# A nanobody against a Bacillota PPC domain-containing protein

The target, a PPC domain-containing protein from Bacillota (possibly one domain of it): MQRLFFTISATESEIISCKDSYLQKQFDKYTFQSYDDYIVKNIKYDHFRAARSICAAAKGGTMEYRRFDNTIIARIDKGEEILEQVKAIALQENIKLASVQALGAVNHFIAGVFKTDEKKYYSNTFDGSFEIVSLTGTINTMNDEFYCHLHMSAGDDKGHVFGGHLNEATVSATCEMVIQIIGGKVDRYFDEEIGLNLFRF

The starting nanobody: EVQLVESGGGLVQPGGSLRLSCAASGRTSRINNMGWFRQAPGQEREFVALIGWSGGKTDYSDSAKGRFTISRDNAKNTVYLQMNSLKPEDTGVYFCAAMLEYQPNFGYWGQGTQVTVSS

Folding the sequences together gives this model.
């Protein structure tokens, strides 16, 4: 395991080219199985989760992107999950702060609303045929780790629009995404009065 | 689903120390942040400490800074709160909480463990 699991921070290009079926087999074997697999991988688990996101984007999916200075243009493909692809791009490009916009089509998403008087999040699952009317959000950090905050609205074949804070979304045809990288870093902290993770300046 | 179980509460004199534990079980693979909160009788629940998935970065309330230390043992899937220099105002029920990746706040909570600081 350790000898086949290169230092992710030093060899991220090796991870992005993870057409290596052996690494993917080892990764798949340990990431979904059990609590015992978690224990065995604990020393490398943070890097292993990062490598899995990058590997899934390169090996199992067909997502492609290109970087133009501080702008990324990405195509997320049918069957791919949008937040996992945002994470894969952010980890590959070492993005600490960015804005995200997208449009496309999804056949499954989970979105909801935080009720401030209850300090409770309510979500709904949507399955069907939907057009992404808007997808907007930010990439930043919390405790110096990747944090992404996306809202999405999507319309059905009768013009009804549903949305909120996005938990997951599965692309049904294509998703066109723009990521604008911002220099610097804005970390988040949990604010007990509001009950949410706010920007810390 | 995720289950959180706290332990280690009790009665202690002012200036004393306690170590709280929170064991997570169930579908824990998506847990991003874990934290400790407390609630005194008649008071709202307040934030105490938070630790990230990697275990290296922490955040504390002003009342906890310098006295409390949050840590985690990923091998045991357990989070700890070391409380030193305890004061009567630290009395309350201490709750463990977990935040999943992509969720906007803490969605899972333990049942709590009582901490009483009195002479």
């Amino acid at each position: 395991m350790q000898r086949l699991f290169f230092t992710i921070s030093a060899t991220e290009s090796e991870i992005i080219s993870c057409k290596d079926s052996y690494l993917q087999k080892q990764f798949d074997k340990y990431t979904f199985q059990s609590y015992d697999d978690y224990i065995v991988k604990n020393i490398k688990y943070d890097h292993f989760r990062a490598a899995r996101s990058i590997c899934a984007a390169a090996k199992g999916g067909t997502m492609e992107y290109r970087r133009f200075d501080n702008t990324i243009i990405a195509r997320i493909d049918k069957g791919e999950e949008i937040l996992e692809q945002v994470k894969a791009i952010a980890l590959q490009e070492n993005i600490k702060l960015a804005s995200v916009q997208a449009l496309g089509a999804v056949n499954h998403f989970i979105a909801g609303v935080f009720k401030t008087d209850e300090k409770k999040y309510y979500s709904n699952t949507f399955d069907g045929s939907f057009e992404i009317v808007s997808l907007t959000g930010t990439i930043n950090t919390m405790n110096d780790e990747f944090y992404c905050h996306l809202h999405m609205s999507a319309g059905d074949d009768k013009g009804h629009v549903f949305g909120g804070h996005l938990n997951e979304a599965t692309v049904s045809a294509t998703c066109e995404m723009v990521i604008q990288i911002i220099g610097g870093k804005v970390d988040r902290y949990f604010d007990e009065e509001i009950g949410l993770n706010l920007f810390r300046f | 689903e995720v289950q959180l179980v706290e332990s280690g509460g009790g009665l202690v004199q002012p200036g004393g120390s306690l170590r709280l534990s929170c064991a997570a079980s169930g579908r824990t693979s998506r847990i991003n942040n874990m934290g400790w909160f407390r609630q005194a009788p008649g008071q709202e629940r307040e934030f105490v400490a938070l630790i990230g998935w990697s275990g290296g970065k922490t955040d504390y309330s002003d009342s906890a800074k310098g006295r409390f230390t949050i840590s985690r043992d990923n091998a045991k899937n357990t989070v700890y709160l070391q409380m030193n220099s305890l004061k009567p105002e630290d009395t309350g029920v201490y709750f463990c909480a977990a935040m999943l990746e992509y969720q906007p706040n803490f969605g899972y909570w333990g049942q709590g463990t009582q901490v009483t600081v009195s002479s």

The site is mostly strand and loop, with a helix contributing target Leu83, Glu84 and Lys87. At the start, the nanobody's CDR1 and CDR2 meet the polar target stretch from Asn143 to Glu145. CDR3 reaches that helix and target Tyr121, His165 and Asn197, while the framework rests against target Phe190 and Glu192. Numbering is sequential along each chain and follows no antibody scheme.

All structures and binding effects here are computed predictions, not experimental measurements. Each variant is built on the best design so far, the reference, and compared with it.

## p.Gly55Gln

With p.Gly55Gln in CDR2, predicted binding is stronger. Glycine makes no steady contact, whereas glutamine packs on target Glu145 and hydrogen-bonds to it through the backbone. A neutral polar side chain plausibly suits this acidic surface. The pose also shifts, with binder Arg45 forming a salt bridge to target Glu192 as binder Phe47 lets go, so the benefit may not be entirely local. This variant becomes the reference.

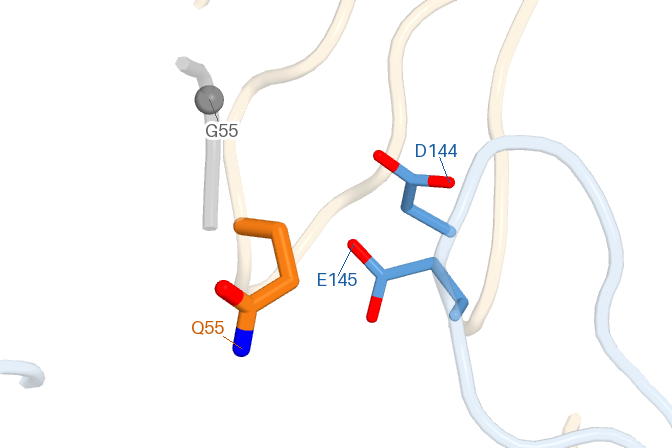
The p.Gly55Gln change beside target Asp144 and Glu145, with the old binder laid onto the new pose, the old residue gray, the new one orange and the target blue. Here and below, any dashes link polar atoms that lie close in one sampled model; some don't hold up in repeat predictions, and the text doesn't count them.

## p.Gln103Phe

The CDR3 variant p.Gln103Phe is predicted to bind more tightly. Phenylalanine keeps glutamine's backbone hydrogen bond to target Tyr147, adds another to target Asn197, and packs on target Tyr121. Contact between aromatic rings is a likely source of the gain. In the shifted pose, binder Arg30 pairs with target Glu81, while the Arg45 salt bridge disappears. Phe103 joins Gln55 in the reference.

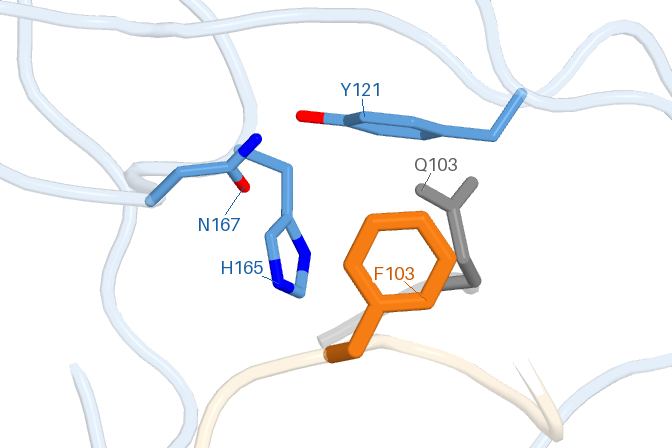
The p.Gln103Phe change with target Tyr121, His165 and Asn167.

## p.Gly52Gln + p.Leu100Arg + p.Tyr102Ile

Predicted binding is much weaker for p.Gly52Gln + p.Leu100Arg + p.Tyr102Ile, and the model cannot place this variant with confidence. In the reference, binder Gly52 and Leu100 only graze the target, while binder Tyr102 packs on target Leu83 and Asn167 and bonds through its backbone to target His165. Crowding, added charge or loss of the ring could each matter, but their effects cannot be separated.

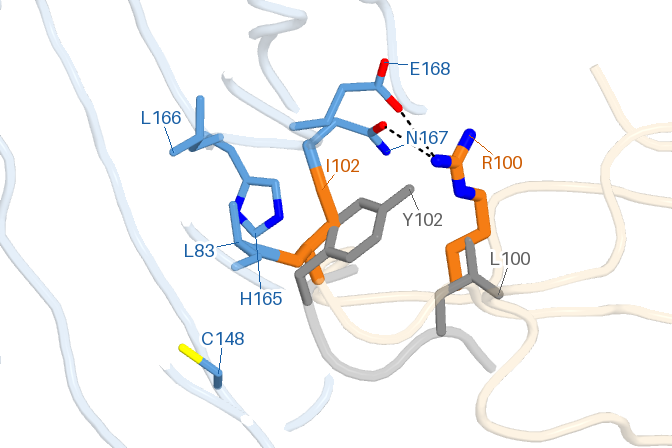
The p.Tyr102Ile and p.Leu100Arg changes with target Leu83, Cys148, His165 and Asn167.

## p.Glu101Leu

In CDR3, p.Glu101Leu leaves predicted binding about the same. Leucine gives up glutamate's salt bridge to target Lys87 and its main-chain hydrogen bond with target Cys148, but still packs on target Lys87 and Phe146. Binder Tyr102 also gains a hydrogen bond to target Glu84. The charge seems dispensable when the packing survives. The reference keeps Glu101.

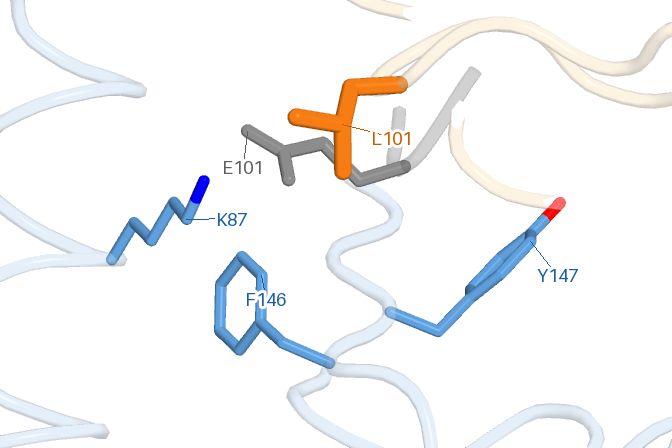
The p.Glu101Leu change with target Lys87, Phe146 and Tyr147.

## p.Met99Asn

Little difference in binding is expected from p.Met99Asn. Methionine at this CDR3 position packs on target Met142 and Asn197; asparagine stays against Met142 and hydrogen-bonds to Asn197 instead. Binder Phe106 now also touches target Met142. The exchange looks roughly even, and the reference stands.

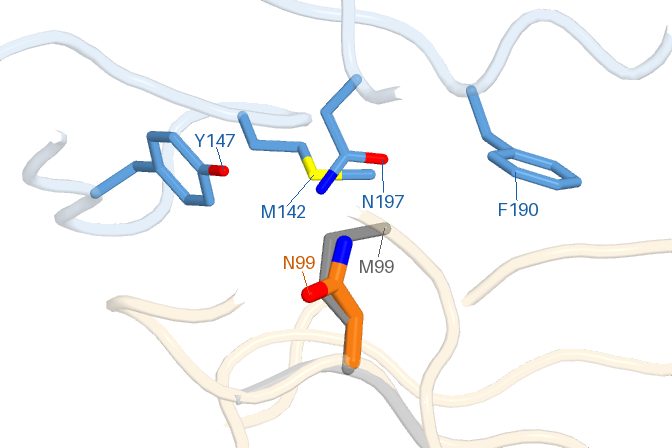
The p.Met99Asn change with target Met142, Tyr147, Phe190 and Asn197.

## p.Asn32Leu + p.Glu101Asn + p.Phe106Glu

The combination p.Asn32Leu + p.Glu101Asn + p.Phe106Glu is expected to hurt badly, and its placement is too uncertain to read contacts from. Leucine cannot make binder Asn32's side-chain hydrogen bond to the backbone of target Phe146. Asn101 lacks the charge that paired with target Lys87, and Glu106 puts a carboxylate where a ring packed on target Phe190. No single change can be blamed.

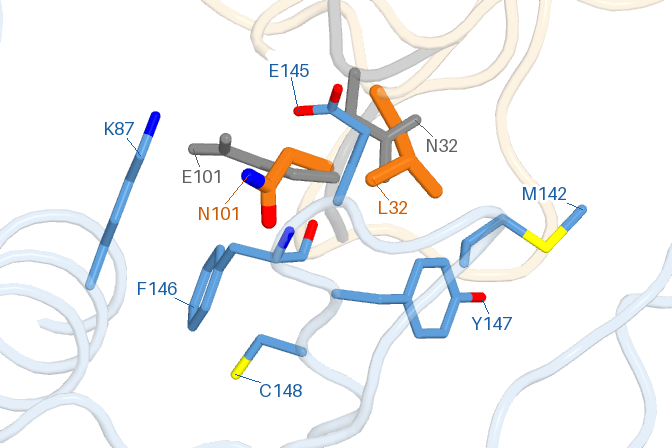
The p.Glu101Asn and p.Asn32Leu changes with target Lys87, Glu145 and Phe146, the variant laid onto the earlier design's pose.

## p.Gly52Leu

On its own, p.Gly52Leu makes predicted binding far weaker. Glycine at this CDR2 position just brushes target Asn143 and Glu145. Leucine packs on Asn143, but the pose moves, binder Asn32 loses its hold on target Glu145 and Phe146, and the Arg30 salt bridge breaks. There is probably too little room here for a large side chain.

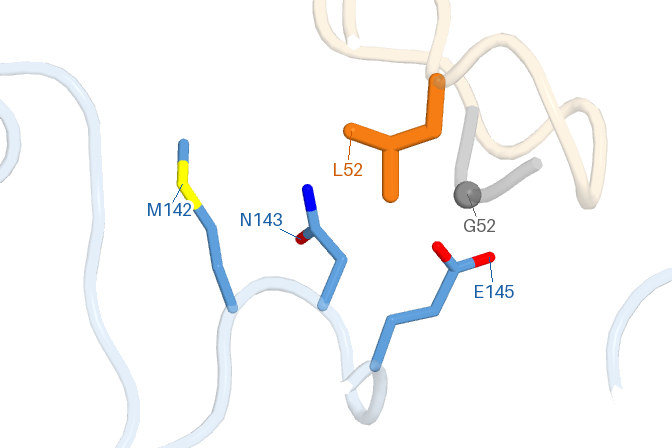
The p.Gly52Leu change with target Met142, Asn143 and Glu145.

## p.Asn33Ser

The CDR1 variant p.Asn33Ser is predicted to bind more weakly. Asparagine hydrogen-bonds to target Asn143 and to the backbone of target Met142, whereas the shorter serine reaches only Asn143. Binder Asn32 takes over the bond to Met142, but binder Lys57 loses its backbone bond to Asn143. The amide's reach appears to matter, and Asn33 stays.

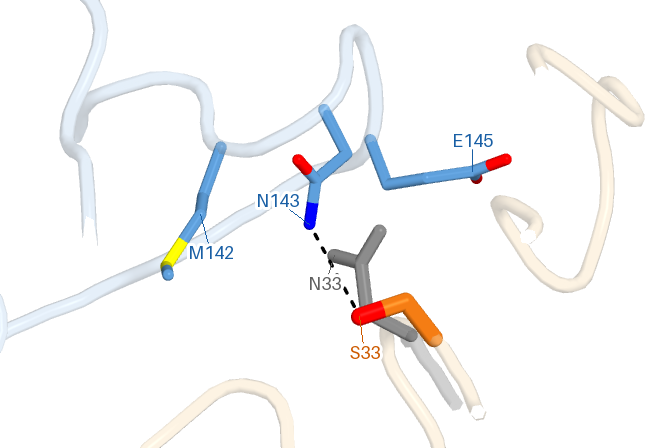
The p.Asn33Ser change with target Met142, Asn143 and Glu145.

## p.Ser54Asp

Predicted binding becomes much weaker with p.Ser54Asp in CDR2. Serine's backbone hydrogen bond to target Glu145 survives, but aspartate brings a negative charge close to that glutamate. The pose shifts, binder Asn32 comes away from Glu145, and binder Glu101 ends up near target Glu84, another like charge. Repulsion is the likely cause, and a new salt bridge from binder Asp59 to target Arg200 does not make up for it.

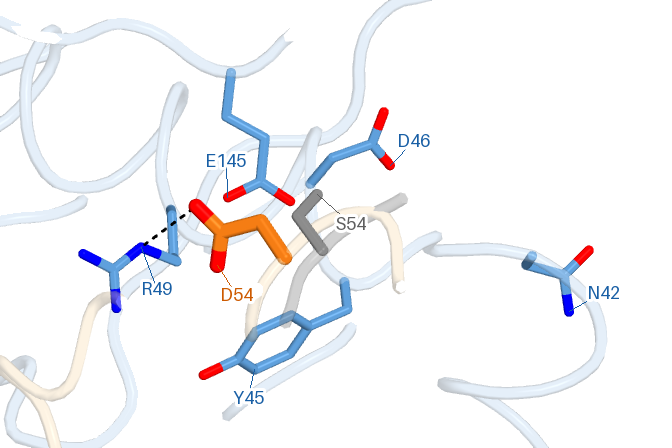
The p.Ser54Asp change with target Tyr45, Asp46, Arg49 and Glu145.

## p.Pro104Tyr

In CDR3, p.Pro104Tyr is expected to hurt. Tyrosine keeps proline's packing on target Tyr121 and His165 and its backbone bonds to target Asn197, and it also reaches target Phe114 and Leu196. Binder Phe37, however, leaves target Phe190. The local contacts do not explain the result; perhaps proline's rigidity holds the loop in a useful shape.

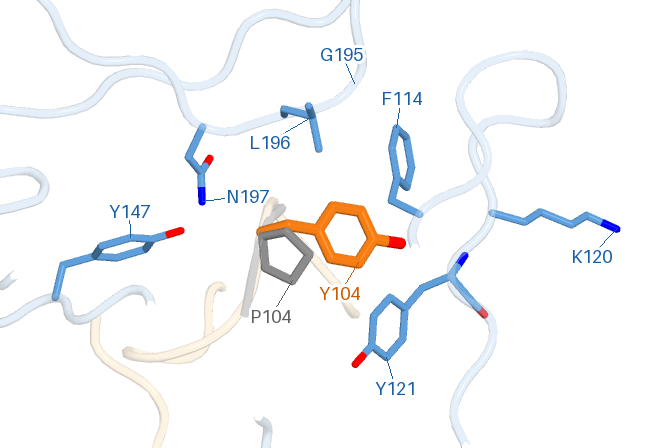
The p.Pro104Tyr change with target Phe114, Tyr121, Leu196 and Asn197.

## p.Gln55Glu

Predicted binding is weaker with p.Gln55Glu. Glutamate retains glutamine's contacts with target Glu145 and also packs on target Asp144, so an acid now lies against acids. The pose shifts, separating binder Asn32 from target Glu145 and binder Leu50 from target Asn143. Since the two side chains are nearly the same shape, charge is the probable culprit, and Gln55 is retained.

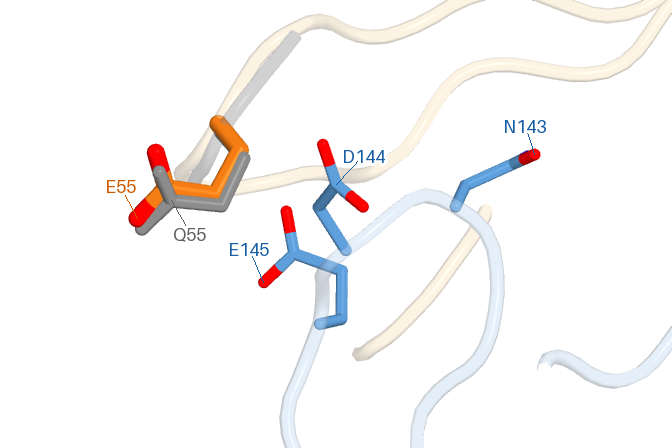
The p.Gln55Glu change with target Asn143, Asp144 and Glu145, the old binder laid onto the new pose.

## p.Gly52Tyr

The p.Gly52Tyr variant is predicted to bind far more weakly. Where glycine hardly meets the target, the ring packs on target Met142 and Asn143. As with leucine, the pose moves, binder Asn32 loses target Glu145 and Phe146, and the Arg30 salt bridge goes. Aliphatic or aromatic, bulk here seems to push CDR1 out of position.

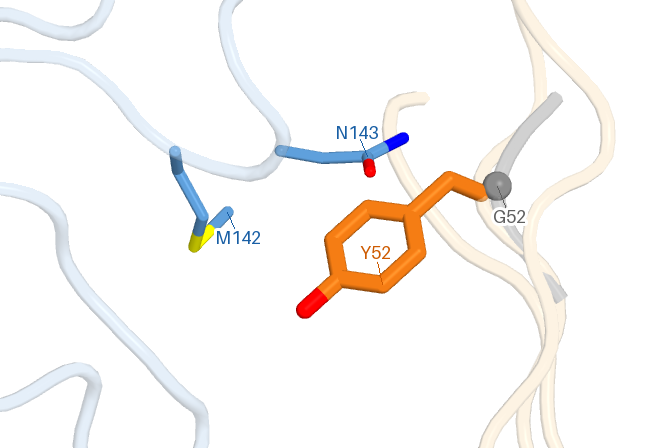
The p.Gly52Tyr change with target Met142 and Asn143, the old binder laid onto the new pose.

## p.Asn32Pro + p.Asn33Thr + p.Phe103Leu

Together, p.Asn32Pro + p.Asn33Thr + p.Phe103Leu make predicted binding much weaker. Binder Pro32 still packs on target Glu145 but cannot donate a hydrogen bond to target Phe146. Binder Thr33 merely grazes target Asn143, without asparagine's bonds. Binder Leu103 keeps the backbone bonds to target Tyr147 and Asn197 but no longer packs on target Tyr121. Each change removes something, so the share of each is unknown.

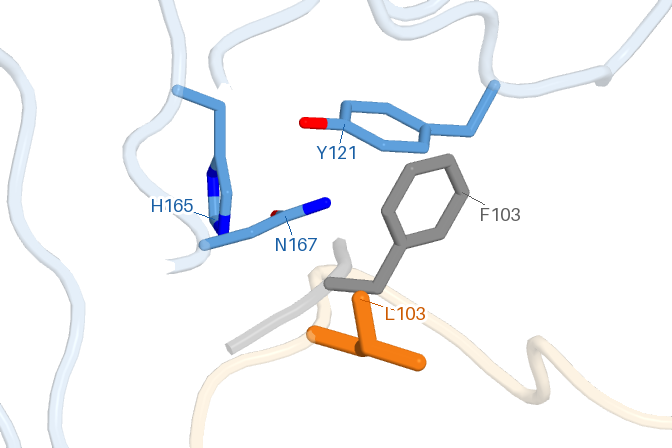
The p.Phe103Leu change with target Tyr121, His165 and Asn167.

## p.Ser54Asn

Predicted binding is essentially unchanged by p.Ser54Asn. Asparagine keeps the backbone hydrogen bond to target Glu145 and adds one from its side chain, to no evident benefit. It is about the size of aspartate, which supports charge rather than bulk as the trouble with p.Ser54Asp. The reference keeps Ser54.

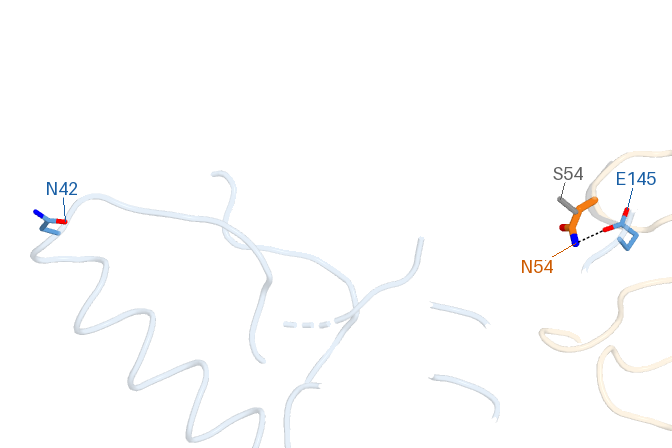
The p.Ser54Asn change with target Asn42 and Glu145.

## p.Met99Asn + p.Glu101Leu + p.Phe106Leu

The CDR3 variant p.Met99Asn + p.Glu101Leu + p.Phe106Leu is predicted to bind more tightly. Binder Asn99 sits lightly against target Met142 and Asn197, where methionine packed. Binder Leu101 packs on target Lys87 and Phe146 without the salt bridge, and binder Leu106 replaces phenylalanine against target Phe190. Binder Arg45 regains target Glu192 and the backbone of binder Leu50 bonds to target Asn143, although binder Phe103 loses its bond to target Asn197.

The first two changes make little difference singly, but Leu106 is never tested alone, so the gain belongs to the combination. All three enter the reference.

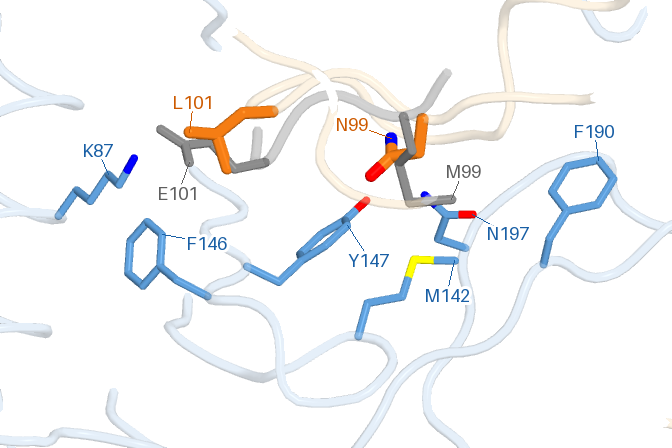
The p.Glu101Leu and p.Met99Asn changes with target Lys87, Met142, Phe146 and Asn197.

## p.Leu106Tyr

Against this new reference, p.Leu106Tyr is expected to hurt considerably. Tyrosine packs on target Phe190 as leucine does, but binder Trp109 loses that ring, and the bonds from binder Asn33 to target Met142 and binder Leu50 to target Asn143 disappear. Phenylalanine is accommodated here in earlier references, so the hydroxyl's extra length or polarity may be at fault, though the neighbouring residues also differ.

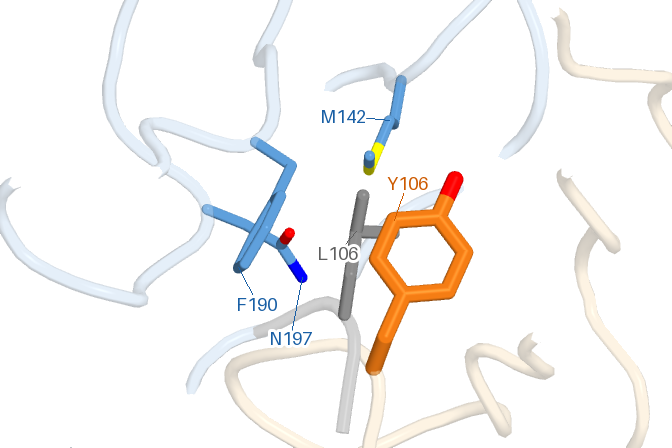
The p.Leu106Tyr change with target Met142, Phe190 and Asn197.

## p.Leu106Thr

With p.Leu106Thr, predicted binding is far weaker. The short, polar threonine loses target Phe190 and finds no lasting partner. The pose shifts, and CDR1 trades the hydrogen bonds of binder Asn32 and Asn33 for contacts with target Glu84, Lys87 and Asn167. Nonpolar packing at position 106 appears to help seat the whole nanobody, and Leu106 stays.

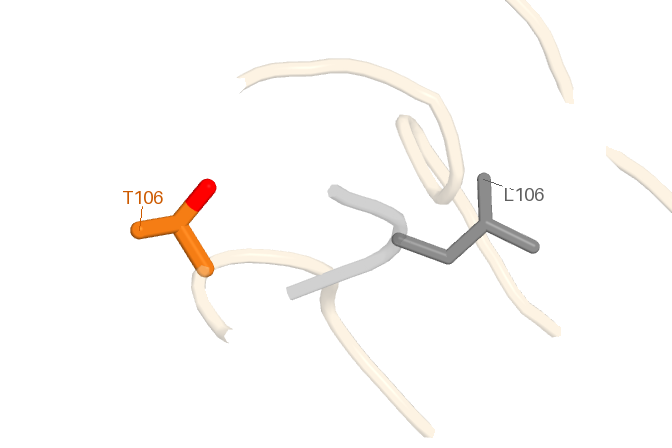
The p.Leu106Thr change, with the old binder laid onto the new pose and no target residue close enough to be drawn.

## p.Asn33Ala

The p.Asn33Ala variant is predicted to bind more weakly. Alanine's methyl group cannot replace the hydrogen bonds to target Met142 and Asn143, and it makes no steady contact. Binder Leu50 also loses its backbone bond to Asn143. As with serine, the missing amide is the likely reason, and the reference is unchanged.

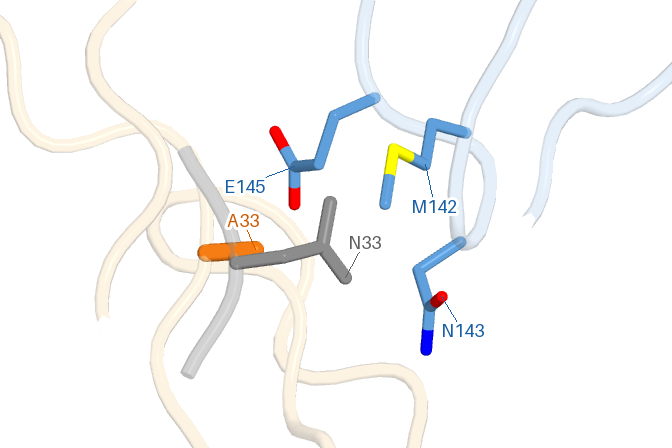
The p.Asn33Ala change with target Met142, Asn143 and Glu145.

## The final design

The best design overall carries p.Gly55Gln + p.Met99Asn + p.Glu101Leu + p.Gln103Phe + p.Phe106Leu. Its predicted binding is much stronger than that of the starting nanobody, and its interface is modelled with confidence.

Its sequence: EVQLVESGGGLVQPGGSLRLSCAASGRTSRINNMGWFRQAPGQEREFVALIGWSQGKTDYSDSAKGRFTISRDNAKNTVYLQMNSLKPEDTGVYFCAANLLYFPNLGYWGQGTQVTVSS

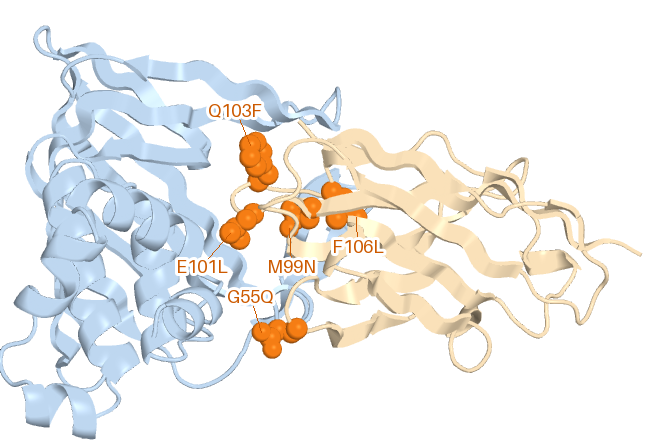
The whole final complex, with the target pale blue, the binder pale orange and the side chains that differ from the start as orange spheres.

## What this target wants from a binder

Along target Met142 to Phe146, the predictions favor neutral polar partners: asparagine at binder position 33, serine or asparagine at 54, and glutamine at 55. Binder Asn32 bonds to the same stretch, though it is never changed alone. Position 52 does best as glycine, which probably lets these loops sit close.

In CDR3, they favor phenylalanine at 103 and proline at 104, both against target Tyr121. Binder Tyr102 makes extensive contact around target Leu83, Glu84 and His165, but its contribution is not isolated. Position 106 suits a fully nonpolar side chain, leucine or phenylalanine, against target Phe190, which framework Phe37 and Trp109 also cover. Positions 99 and 101 are more forgiving, accepting methionine or asparagine and glutamate or leucine, respectively.

The predictions argue against acids at binder positions 54 and 55 beside target Glu145, bulk at 52, shorter side chains at 33, tyrosine at 104, and tyrosine or threonine at 106. They also give no reason to pursue extra contacts for their own sake, since larger side chains at 52 and 104 touch more of the target yet are predicted to bind more weakly.